# Reshaping a minibinder around a phenylalanine on a MarR protein

A phenylalanine sits at the start of a helix, with lysines and an arginine close by. This oily ring in charged surroundings marks our site on a MarR family protein from a Pseudovibrio bacterium.

The target: MQDNYLADQLSAISTTLEDASLQAYGGLPVSSVAVLMLLNRRVAPSLGFIADQIRLSHSATVRVIDRLEKKQLVKRVKRQGRNVKVGLTFEGKRRANELGKARTHTAEALLKNLDTDQRATLSEIFSKMLKGLDHSASARFCSSKIETEAST

The starting minibinder, 67 residues long: QDDDEILQVIDWAEEGLADPSITADEKKTLRRIKKKLKKAGSASDPEVEKAIAAFYAVFERFSKNNQ

In silico complex, binder last:
């Protein structure tokens, strides 16, 4: 049985991050934000890679890309061959950076009561938790802190 | 994937050149970046790395000014 107090704490932190980030979303659905954040970390991935990483069906992913393209935030980039690649437009990159900054700002507010040593310990604990849970999730969010502290 | 990054930055440089808020100095920088990236034979070329870094410096100014 999980520790109910820790489960409650994780739920409260997760909800706080999501609620505080919603204003930065500017009316974008969560799936659109996920695609923009992925594209901010991966240069012009294929549509299939996007679908795999955000855990949507190919058809759902196509619909998200269509909406973002209509908003001029992404564009399909046709190269040689059959694979359709998707890249951020200049405005899309700016928007994705805004979303990233808003998320970082919210996270700093939660972390402000922790000193440097406590933050380092927390990072180690999070790395252990993420390692066994979802092998692709940390690649989407943790490009500057790849699953171990050895890269720093 | 290396070629994809070069092409992405070229696309962004072209879009930046069309931005009405761009300064004359920034235009010169983006044109130089685009020229270097179009000539590159390899993504590991130090000139490619320098050009991409220079692009992000210009882009950072745009992000701050469009607040």
């Amino acid at each position: 049985m999980q520790d109910n107090y820790l489960a409650d704490q994780l739920s409260a932190i997760s909800t706080t991050l999501e609620d505080a980030s919603l204003q930065a979303y500017g009316g974008l659905p969560v799936s659109s934000v996920a695609v923009l954040m992925l594209l901010n970390r991966r240069v012009a991935p294929s549509l299939g890679f996007i679908a795999d990483q955000i855990r949507l069906s190919h058809s759902a992913t196509v619909r998200v890309i269509d909406r973002l393209e209509k908003k001029q935030l992404v564009k399909r980039v046709k190269r040689q061959g059959r694979n359709v690649k998707v890249g951020l437009t200049f405005e899309g990159k700016r928007r994705a950076n805004e979303l990233g900054k808003a998320r970082t700002h919210t996270a700093e507010a939660l972390l402000k009561n922790l000193d440097t040593d406590q933050r380092a310990t927390l990072s180690e604990i999070f790395s252990k938790m993420l390692k066994g849970l979802d092998h692709s999730a940390s690649a989407r969010f943790c490009s500057s802190k790849i699953e171990t502290e050895a890269s720093t | 994937q290396d070629d994809d990054e070069i092409l992405q930055v070229i696309d962004w440089a072209e879009e930046g050149l069309a931005d009405p808020s761009i300064t004359a100095d920034e235009k010169k920088t983006l044109r130089r970046i685009k020229k270097k990236l179009k000539k590159a034979g390899s993504a590991s070329d130090p000139e490619v790395e320098k050009a991409i870094a220079a692009f992000y410096a210009v882009f950072e100014r745009f992000s701050k000014n469009n607040q």

Every structure and binding effect here comes from computation, not measurement.

The ring is the target's F90. The binder meets it with W12 and E15 from helix 1 and with F55, F59 and F62 from helix 3, while acidic side chains reach toward the target's K75, K85, R94 and K101. Each step makes a few swaps in the template, the best design so far.

## Step 1: L7→D and K27→R

With L7→D and K27→R introduced, predicted affinity holds steady. The binder's L7 rests against the target's R79, whereas aspartate finds no lasting partner, so that contact looks dispensable. Position 27, in helix 2, is off the interface either way. The template stays.

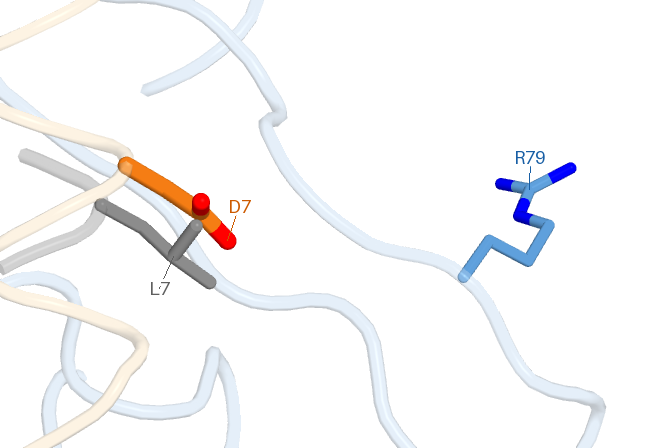
L7→D beside the target's R79, with the old side chain gray, the new one orange and target residues blue. The close-ups each come from a single predicted structure, whose polar contacts are dashed; the text follows the consensus of the predictions, so the two can differ.

## Step 2: E5→L, W12→Y and E60→A

Swapping in E5→L, W12→Y and E60→A leaves a much weaker predicted binder, with no reliable docking. In the template, E5 touches the target's V43 and E60 pairs with its K101. W12 hydrogen-bonds to the target backbone at L88 and T89 and lies against F90 and K93. Tyrosine may be unable to copy that fit, though the three swaps can't be separated.

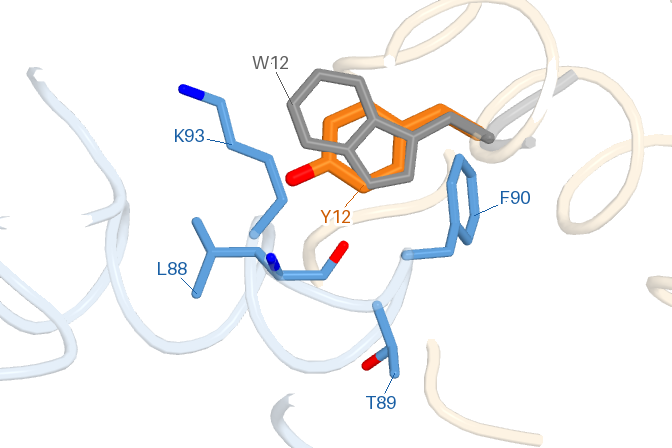
W12→Y, laid onto the template's pose, near the target's L88, T89, F90 and K93.

## Step 3: W12→L and S63→E

With W12→L and S63→E, modelled binding comes out weaker, and the placement is uncertain. Leucine has neither tryptophan's broad face nor its hydrogen-bonding NH. Since S63 only grazes the target's R94 and N97, losing W12 is the likelier cause.

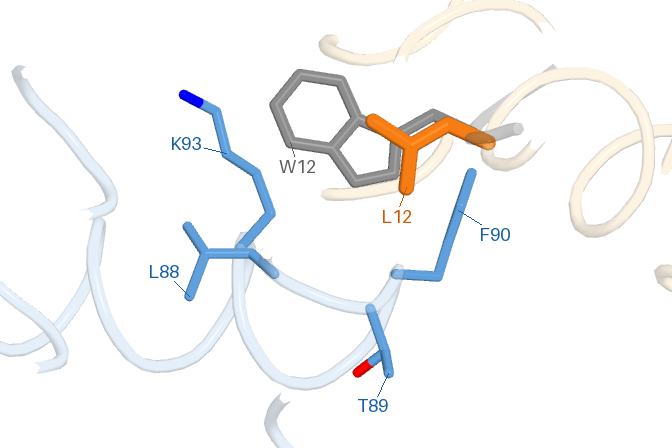
W12→L among the target's L88, T89, F90 and K93.

## Step 4: E15→V, F55→L and F59→Y

Predicted affinity falls with E15→V, F55→L and F59→Y, and no dependable pose emerges. All three original residues touch the target's F90. E15 also bonds to that residue's backbone and forms a salt bridge with the target's K75, neither of which a valine side chain can do. The altered rings may contribute too.

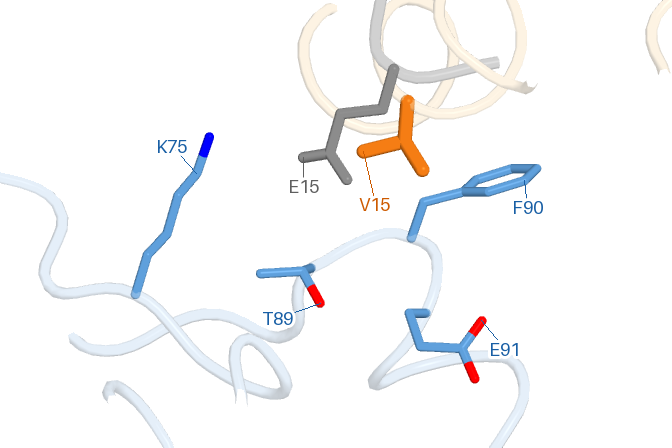
E15→V, overlaid on the template's pose, with the target's K75, T89, F90 and E91.

## Step 5: I22→M and E60→N

I22→M and E60→N make a stronger predicted binder. In the loop after helix 1, methionine reaches the target's F90, where isoleucine made no steady contact. N60 gives up the salt bridge to the target's K101 and just brushes N97. Elsewhere, the binder's N66 gains a backbone hydrogen bond to R94, while its E5 and Q8 loosen from V43.

Extra cover for the ring is a plausible explanation, though neither swap is tested alone. This becomes the template.

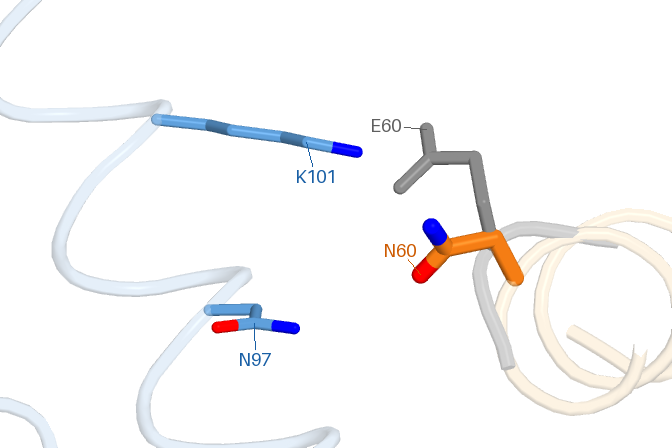
E60→N near the target's N97 and K101.

## Step 6: Q1→S and S63→T

With Q1→S and S63→T, computed binding is weaker than the template's. The binder's S63 now hydrogen-bonds to the target's R94; threonine merely leans on it, and the N66 bond goes too. S1 skims the target's V43, and helix 1 gains some packing, apparently too little to compensate.

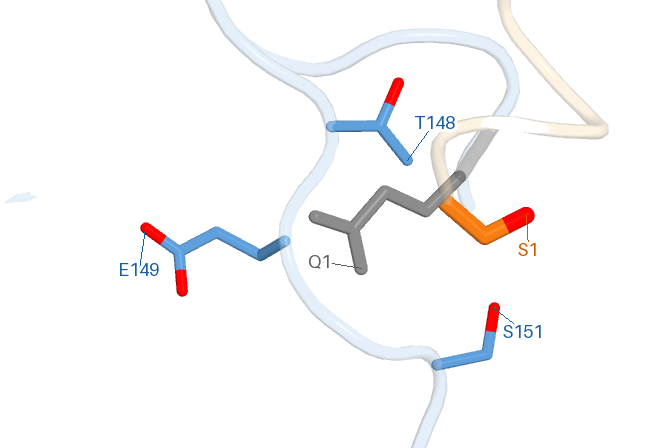
Q1→S with the target's T148, E149 and S151.

## Step 7: Y56→F and S63→L

With Y56→F and S63→L introduced, predicted affinity drops. F56 sits more closely against the target's K93 than tyrosine did. Leucine, however, trades the hydrogen bond to the target's R94 for packing, and N66 again loses its bond. Polar contact with this arginine may matter more than added oily surface.

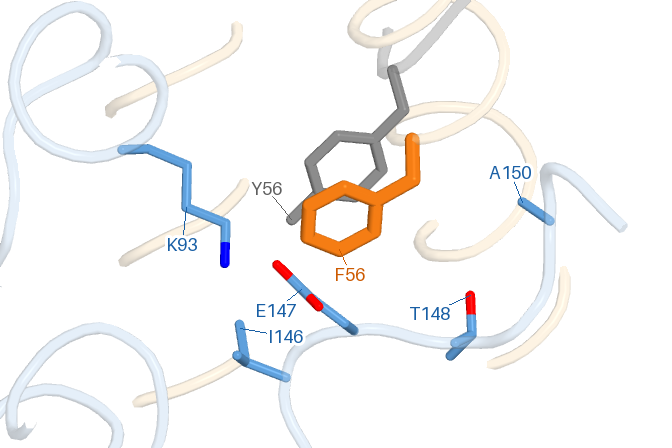
Y56→F near the target's K93, I146, E147, T148 and A150.

## Step 8: D4→N, M22→F and F59→Q

Swapping in D4→N, M22→F and F59→Q gives a far weaker predicted binder with no trustworthy pose. Asparagine lacks the charge that pairs D4 with the target's R79 and K85. Beside the target's F90, flexible M22 becomes a rigid ring and aromatic F59 turns polar. Any of these could be costly.

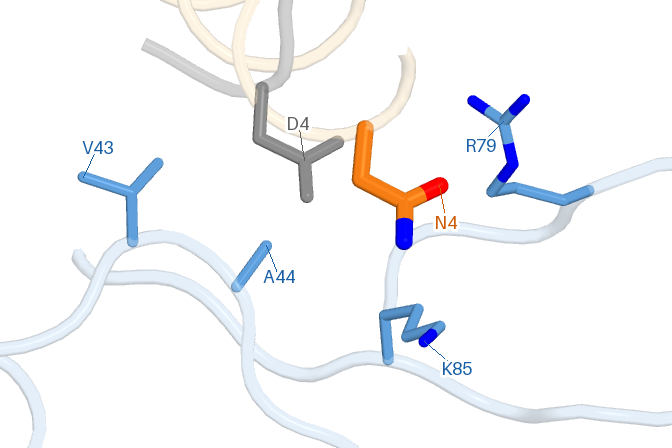
D4→N with the target's V43, A44, R79 and K85.

## Step 9: L7→K and Q8→L

With L7→K and Q8→L, predicted binding comes out weaker. K7 loses leucine's contact with the target's R79 and adds positive charge near a basic patch. L8 cannot keep glutamine's hydrogen bond to the target's L88 backbone, and only grazes V43, K75 and L88. The binder's E5 and W12 gain packing without rescuing the design.

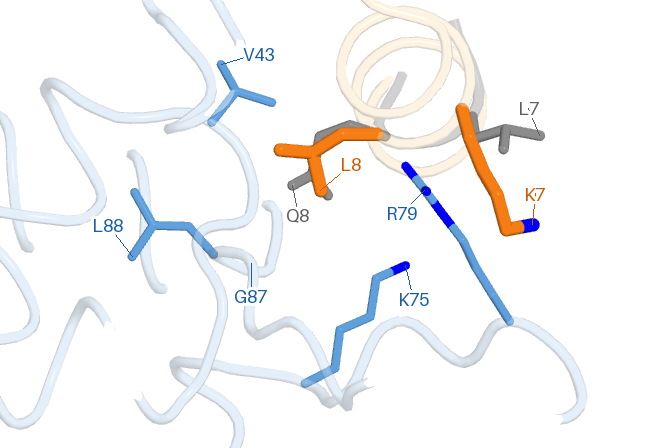
Q8→L and L7→K near the target's V43, K75, R79, G87 and L88.

## Step 10: L7→K and Q8→M

Modelled affinity falls sharply with L7→K and Q8→M, leaving the docking in doubt. The template's contacts with the target's R79 and L88 are again at stake. Only position 8 differs from the previous variant, so methionine appears to suit it less than leucine, at least alongside K7.

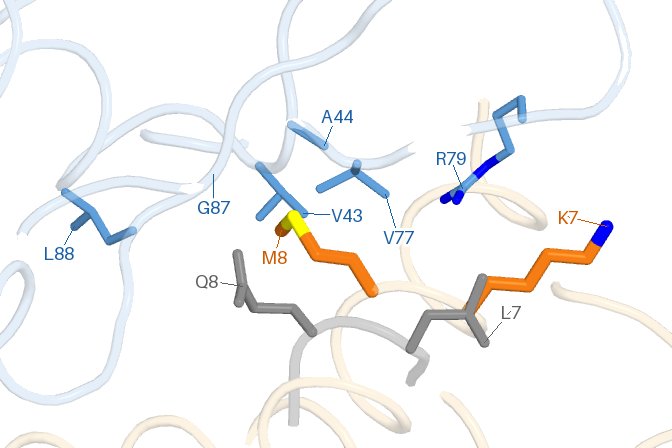
Q8→M and L7→K near the target's V43, A44, V77, R79, G87 and L88.

## Step 11: Q1→P, V9→T and E49→R

Q1→P, V9→T and E49→R leave a stronger predicted binder. None of these positions holds a steady target contact before or after. The binder's D4 gains packing on the target's A44, while Q8 loses its bond to L88, which is therefore not essential. The contacts don't explain the gain. All three swaps enter the template.

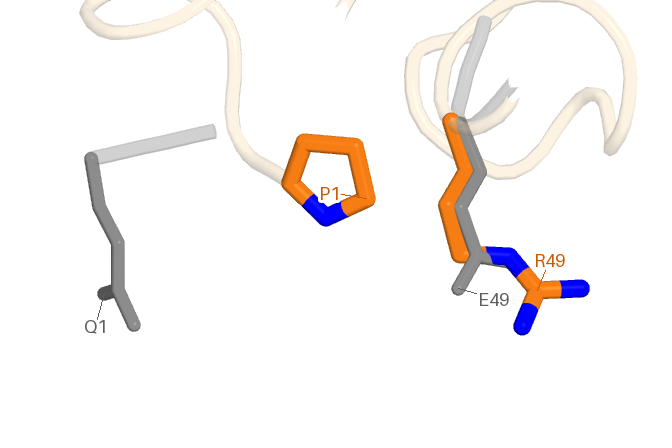
Q1→P and E49→R, with the old binder laid onto the new pose and no target residue close enough to draw.

## Step 12: F59→L and F62→L

With F59→L and F62→L, computed binding is much weaker, and the binder has no convincing placement. Both phenylalanines lie against the target's F90 and R94, and F59 also meets K93. Leucine stays oily but is smaller and lacks a flat face, suggesting that this patch needs at least one of the rings.

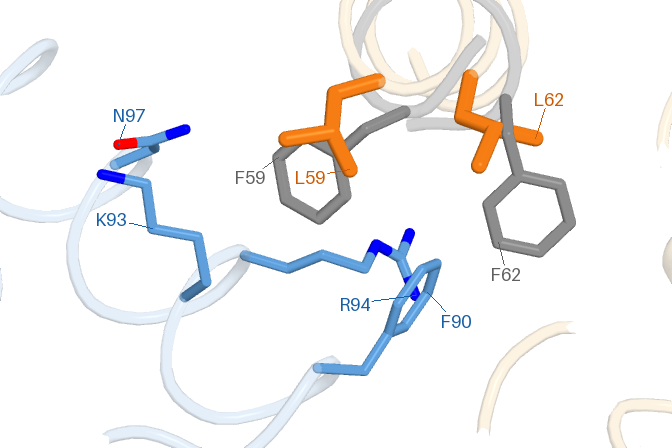
F59→L and F62→L, laid onto the template's pose, by the target's F90, K93, R94 and N97.

## Step 13: E5→D, E15→A and F62→W

With E5→D, E15→A and F62→W introduced, predicted affinity plunges and the pose is unreliable. E5 hardly touches the target, so the other swaps are likelier causes. Alanine removes E15's bond to the target's F90 backbone, and tryptophan may crowd the space F62 fills against F90 and R94.

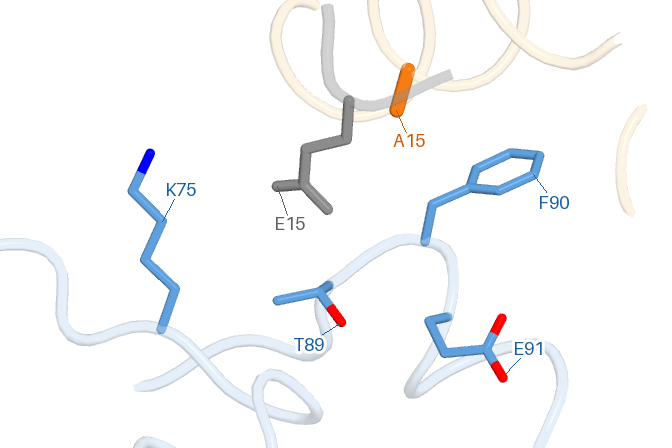
E15→A near the target's K75, T89, F90 and E91.

## Step 14: D4→Y and S63→Q

Swapping in D4→Y and S63→Q makes a weaker predicted binder. Tyrosine spreads across the target's A44, V77, R79 and K85 and hydrogen-bonds to R79, but forfeits aspartate's salt bridges. Q63 bonds to the target's R94 backbone and N97. The added contacts perhaps cannot repay the lost charge pairing.

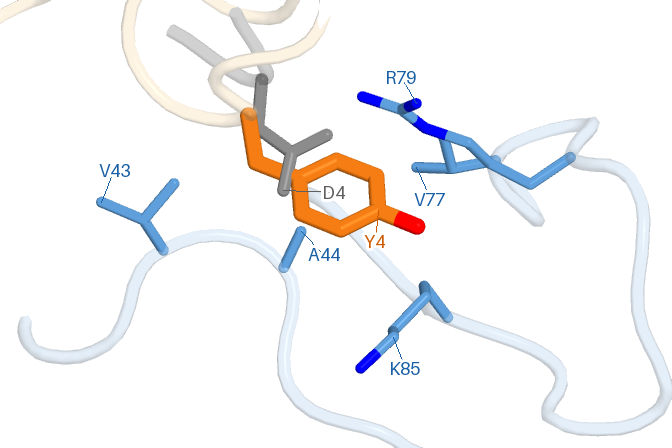
D4→Y among the target's V43, A44, V77, R79 and K85.

## Step 15: D19→H and S63→D

With D19→H and S63→D, predicted binding comes out stronger. D19 has no steady partner in this template, whereas histidine lies against the target's F90 and hydrogen-bonds to E91. D63 turns serine's hydrogen bond into salt bridges with the target's R94 and K101. Either swap could drive the gain, and both are carried forward.

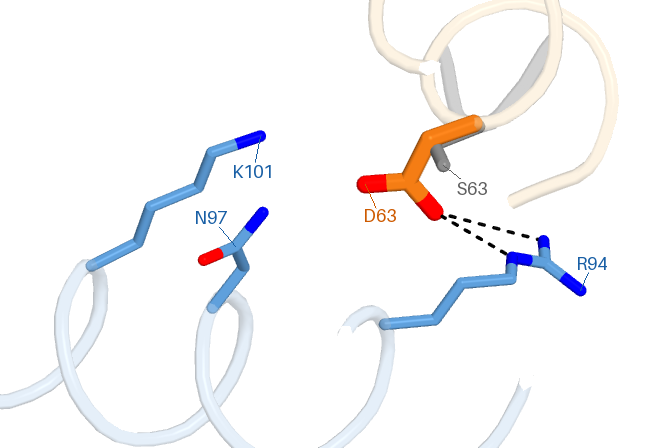
S63→D with the target's R94, N97 and K101.

## Step 16: S42→T and Q67→N

Computed affinity holds steady with S42→T and Q67→N. Position 42 is in a loop off the interface. The binder's terminal Q67 only skims the target's R94 and K101, and the shorter asparagine still skims R94, so little changes. The template stays.

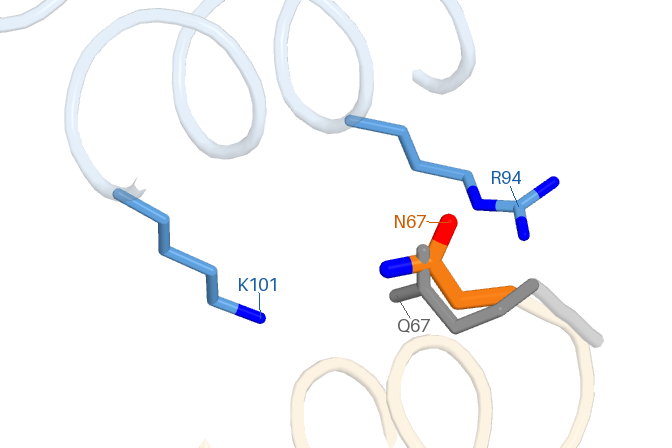
Q67→N near the target's R94 and K101.

## Step 17: E5→F and E15→L

E5→F and E15→L leave a far weaker predicted binder whose docking is uncertain. Position 5 has only a faint contact with the target's V43. Leucine removes E15's links to the target's K75 and F90 backbone. Valine, alanine and leucine here all accompany losses, which points to the carboxylate, although none is tested alone.

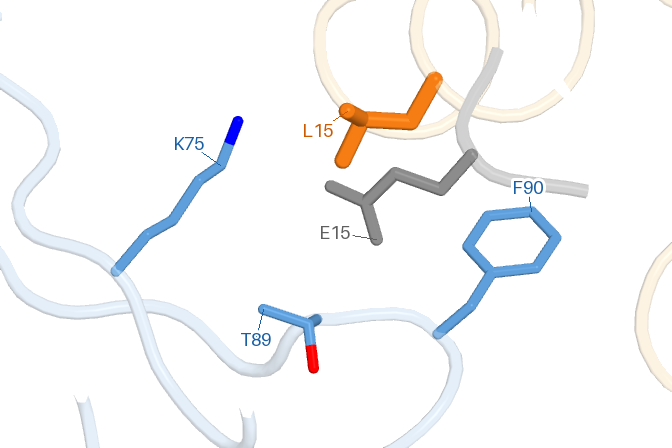
E15→L beside the target's K75, T89 and F90.

## Step 18: N65→R and Q67→N

With N65→R and Q67→N, modelled binding about equals the template's, and neither swap is kept. Position 65 finds no partner either way, and N67 just brushes the target's R94. The binder's D63 loses some packing and E15 loses its salt bridge to the target's K75, hinting that E15's backbone bond is its more important job.

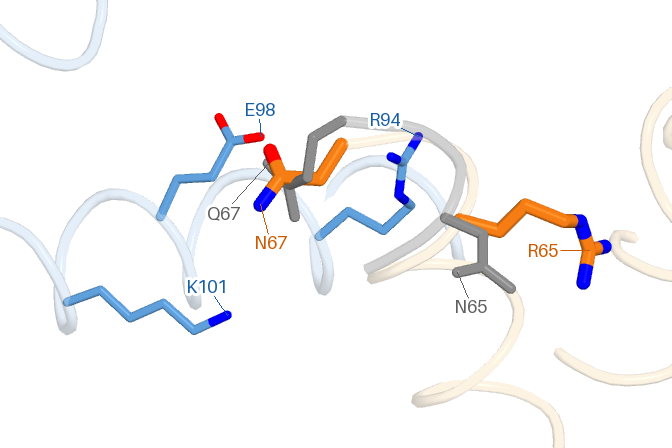
Q67→N and N65→R near the target's R94, E98 and K101.

## Step 19: L7→D, D25→A and S44→T

With L7→D, D25→A and S44→T introduced, predicted affinity is essentially unchanged. L7 no longer holds the target's R79 in this template, and none of the three positions makes steady contact before or after. The template stays.

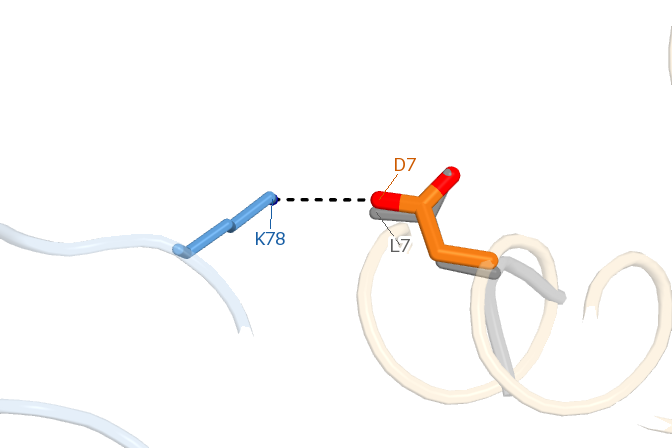
L7→D near the target's K78.

## The final design

The best design comes from step 15 and carries Q1→P, V9→T, D19→H, I22→M, E49→R, E60→N and S63→D. It is predicted to bind far better than the start, with a confidently modelled interface.

Its sequence: PDDDEILQTIDWAEEGLAHPSMTADEKKTLRRIKKKLKKAGSASDPEVRKAIAAFYAVFNRFDKNNQ

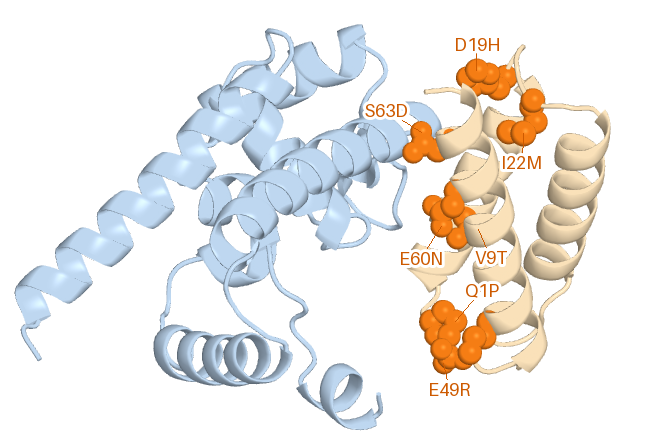
The final complex, with the target pale blue, the binder pale orange and side chains that differ from the start as orange spheres.

## What this target wants

The predictions favor enclosing the target's F90. The binder does this with aromatic W12, F55, F59 and F62, joined by H19 and flexible M22 from the loop. W12 and E15 also hydrogen-bond to the target backbone from L88 to F90, so those positions appear to need polar groups as well as a good fit.

Around that core, the models favor acids facing the target's basic residues: binder D4 toward R79 and K85, D11 and E15 toward K75, and D63 toward R94 and K101. Binder positions 25, 27, 42, 44, 65 and 67 tolerate the swaps tried.

The predictions argue against replacing W12 or the helix 3 rings, making position 15 oily, neutralizing D4, or pairing K7 with an oily residue at position 8. Because swaps always come in groups, these preferences are firmer for whole patches than for any single residue.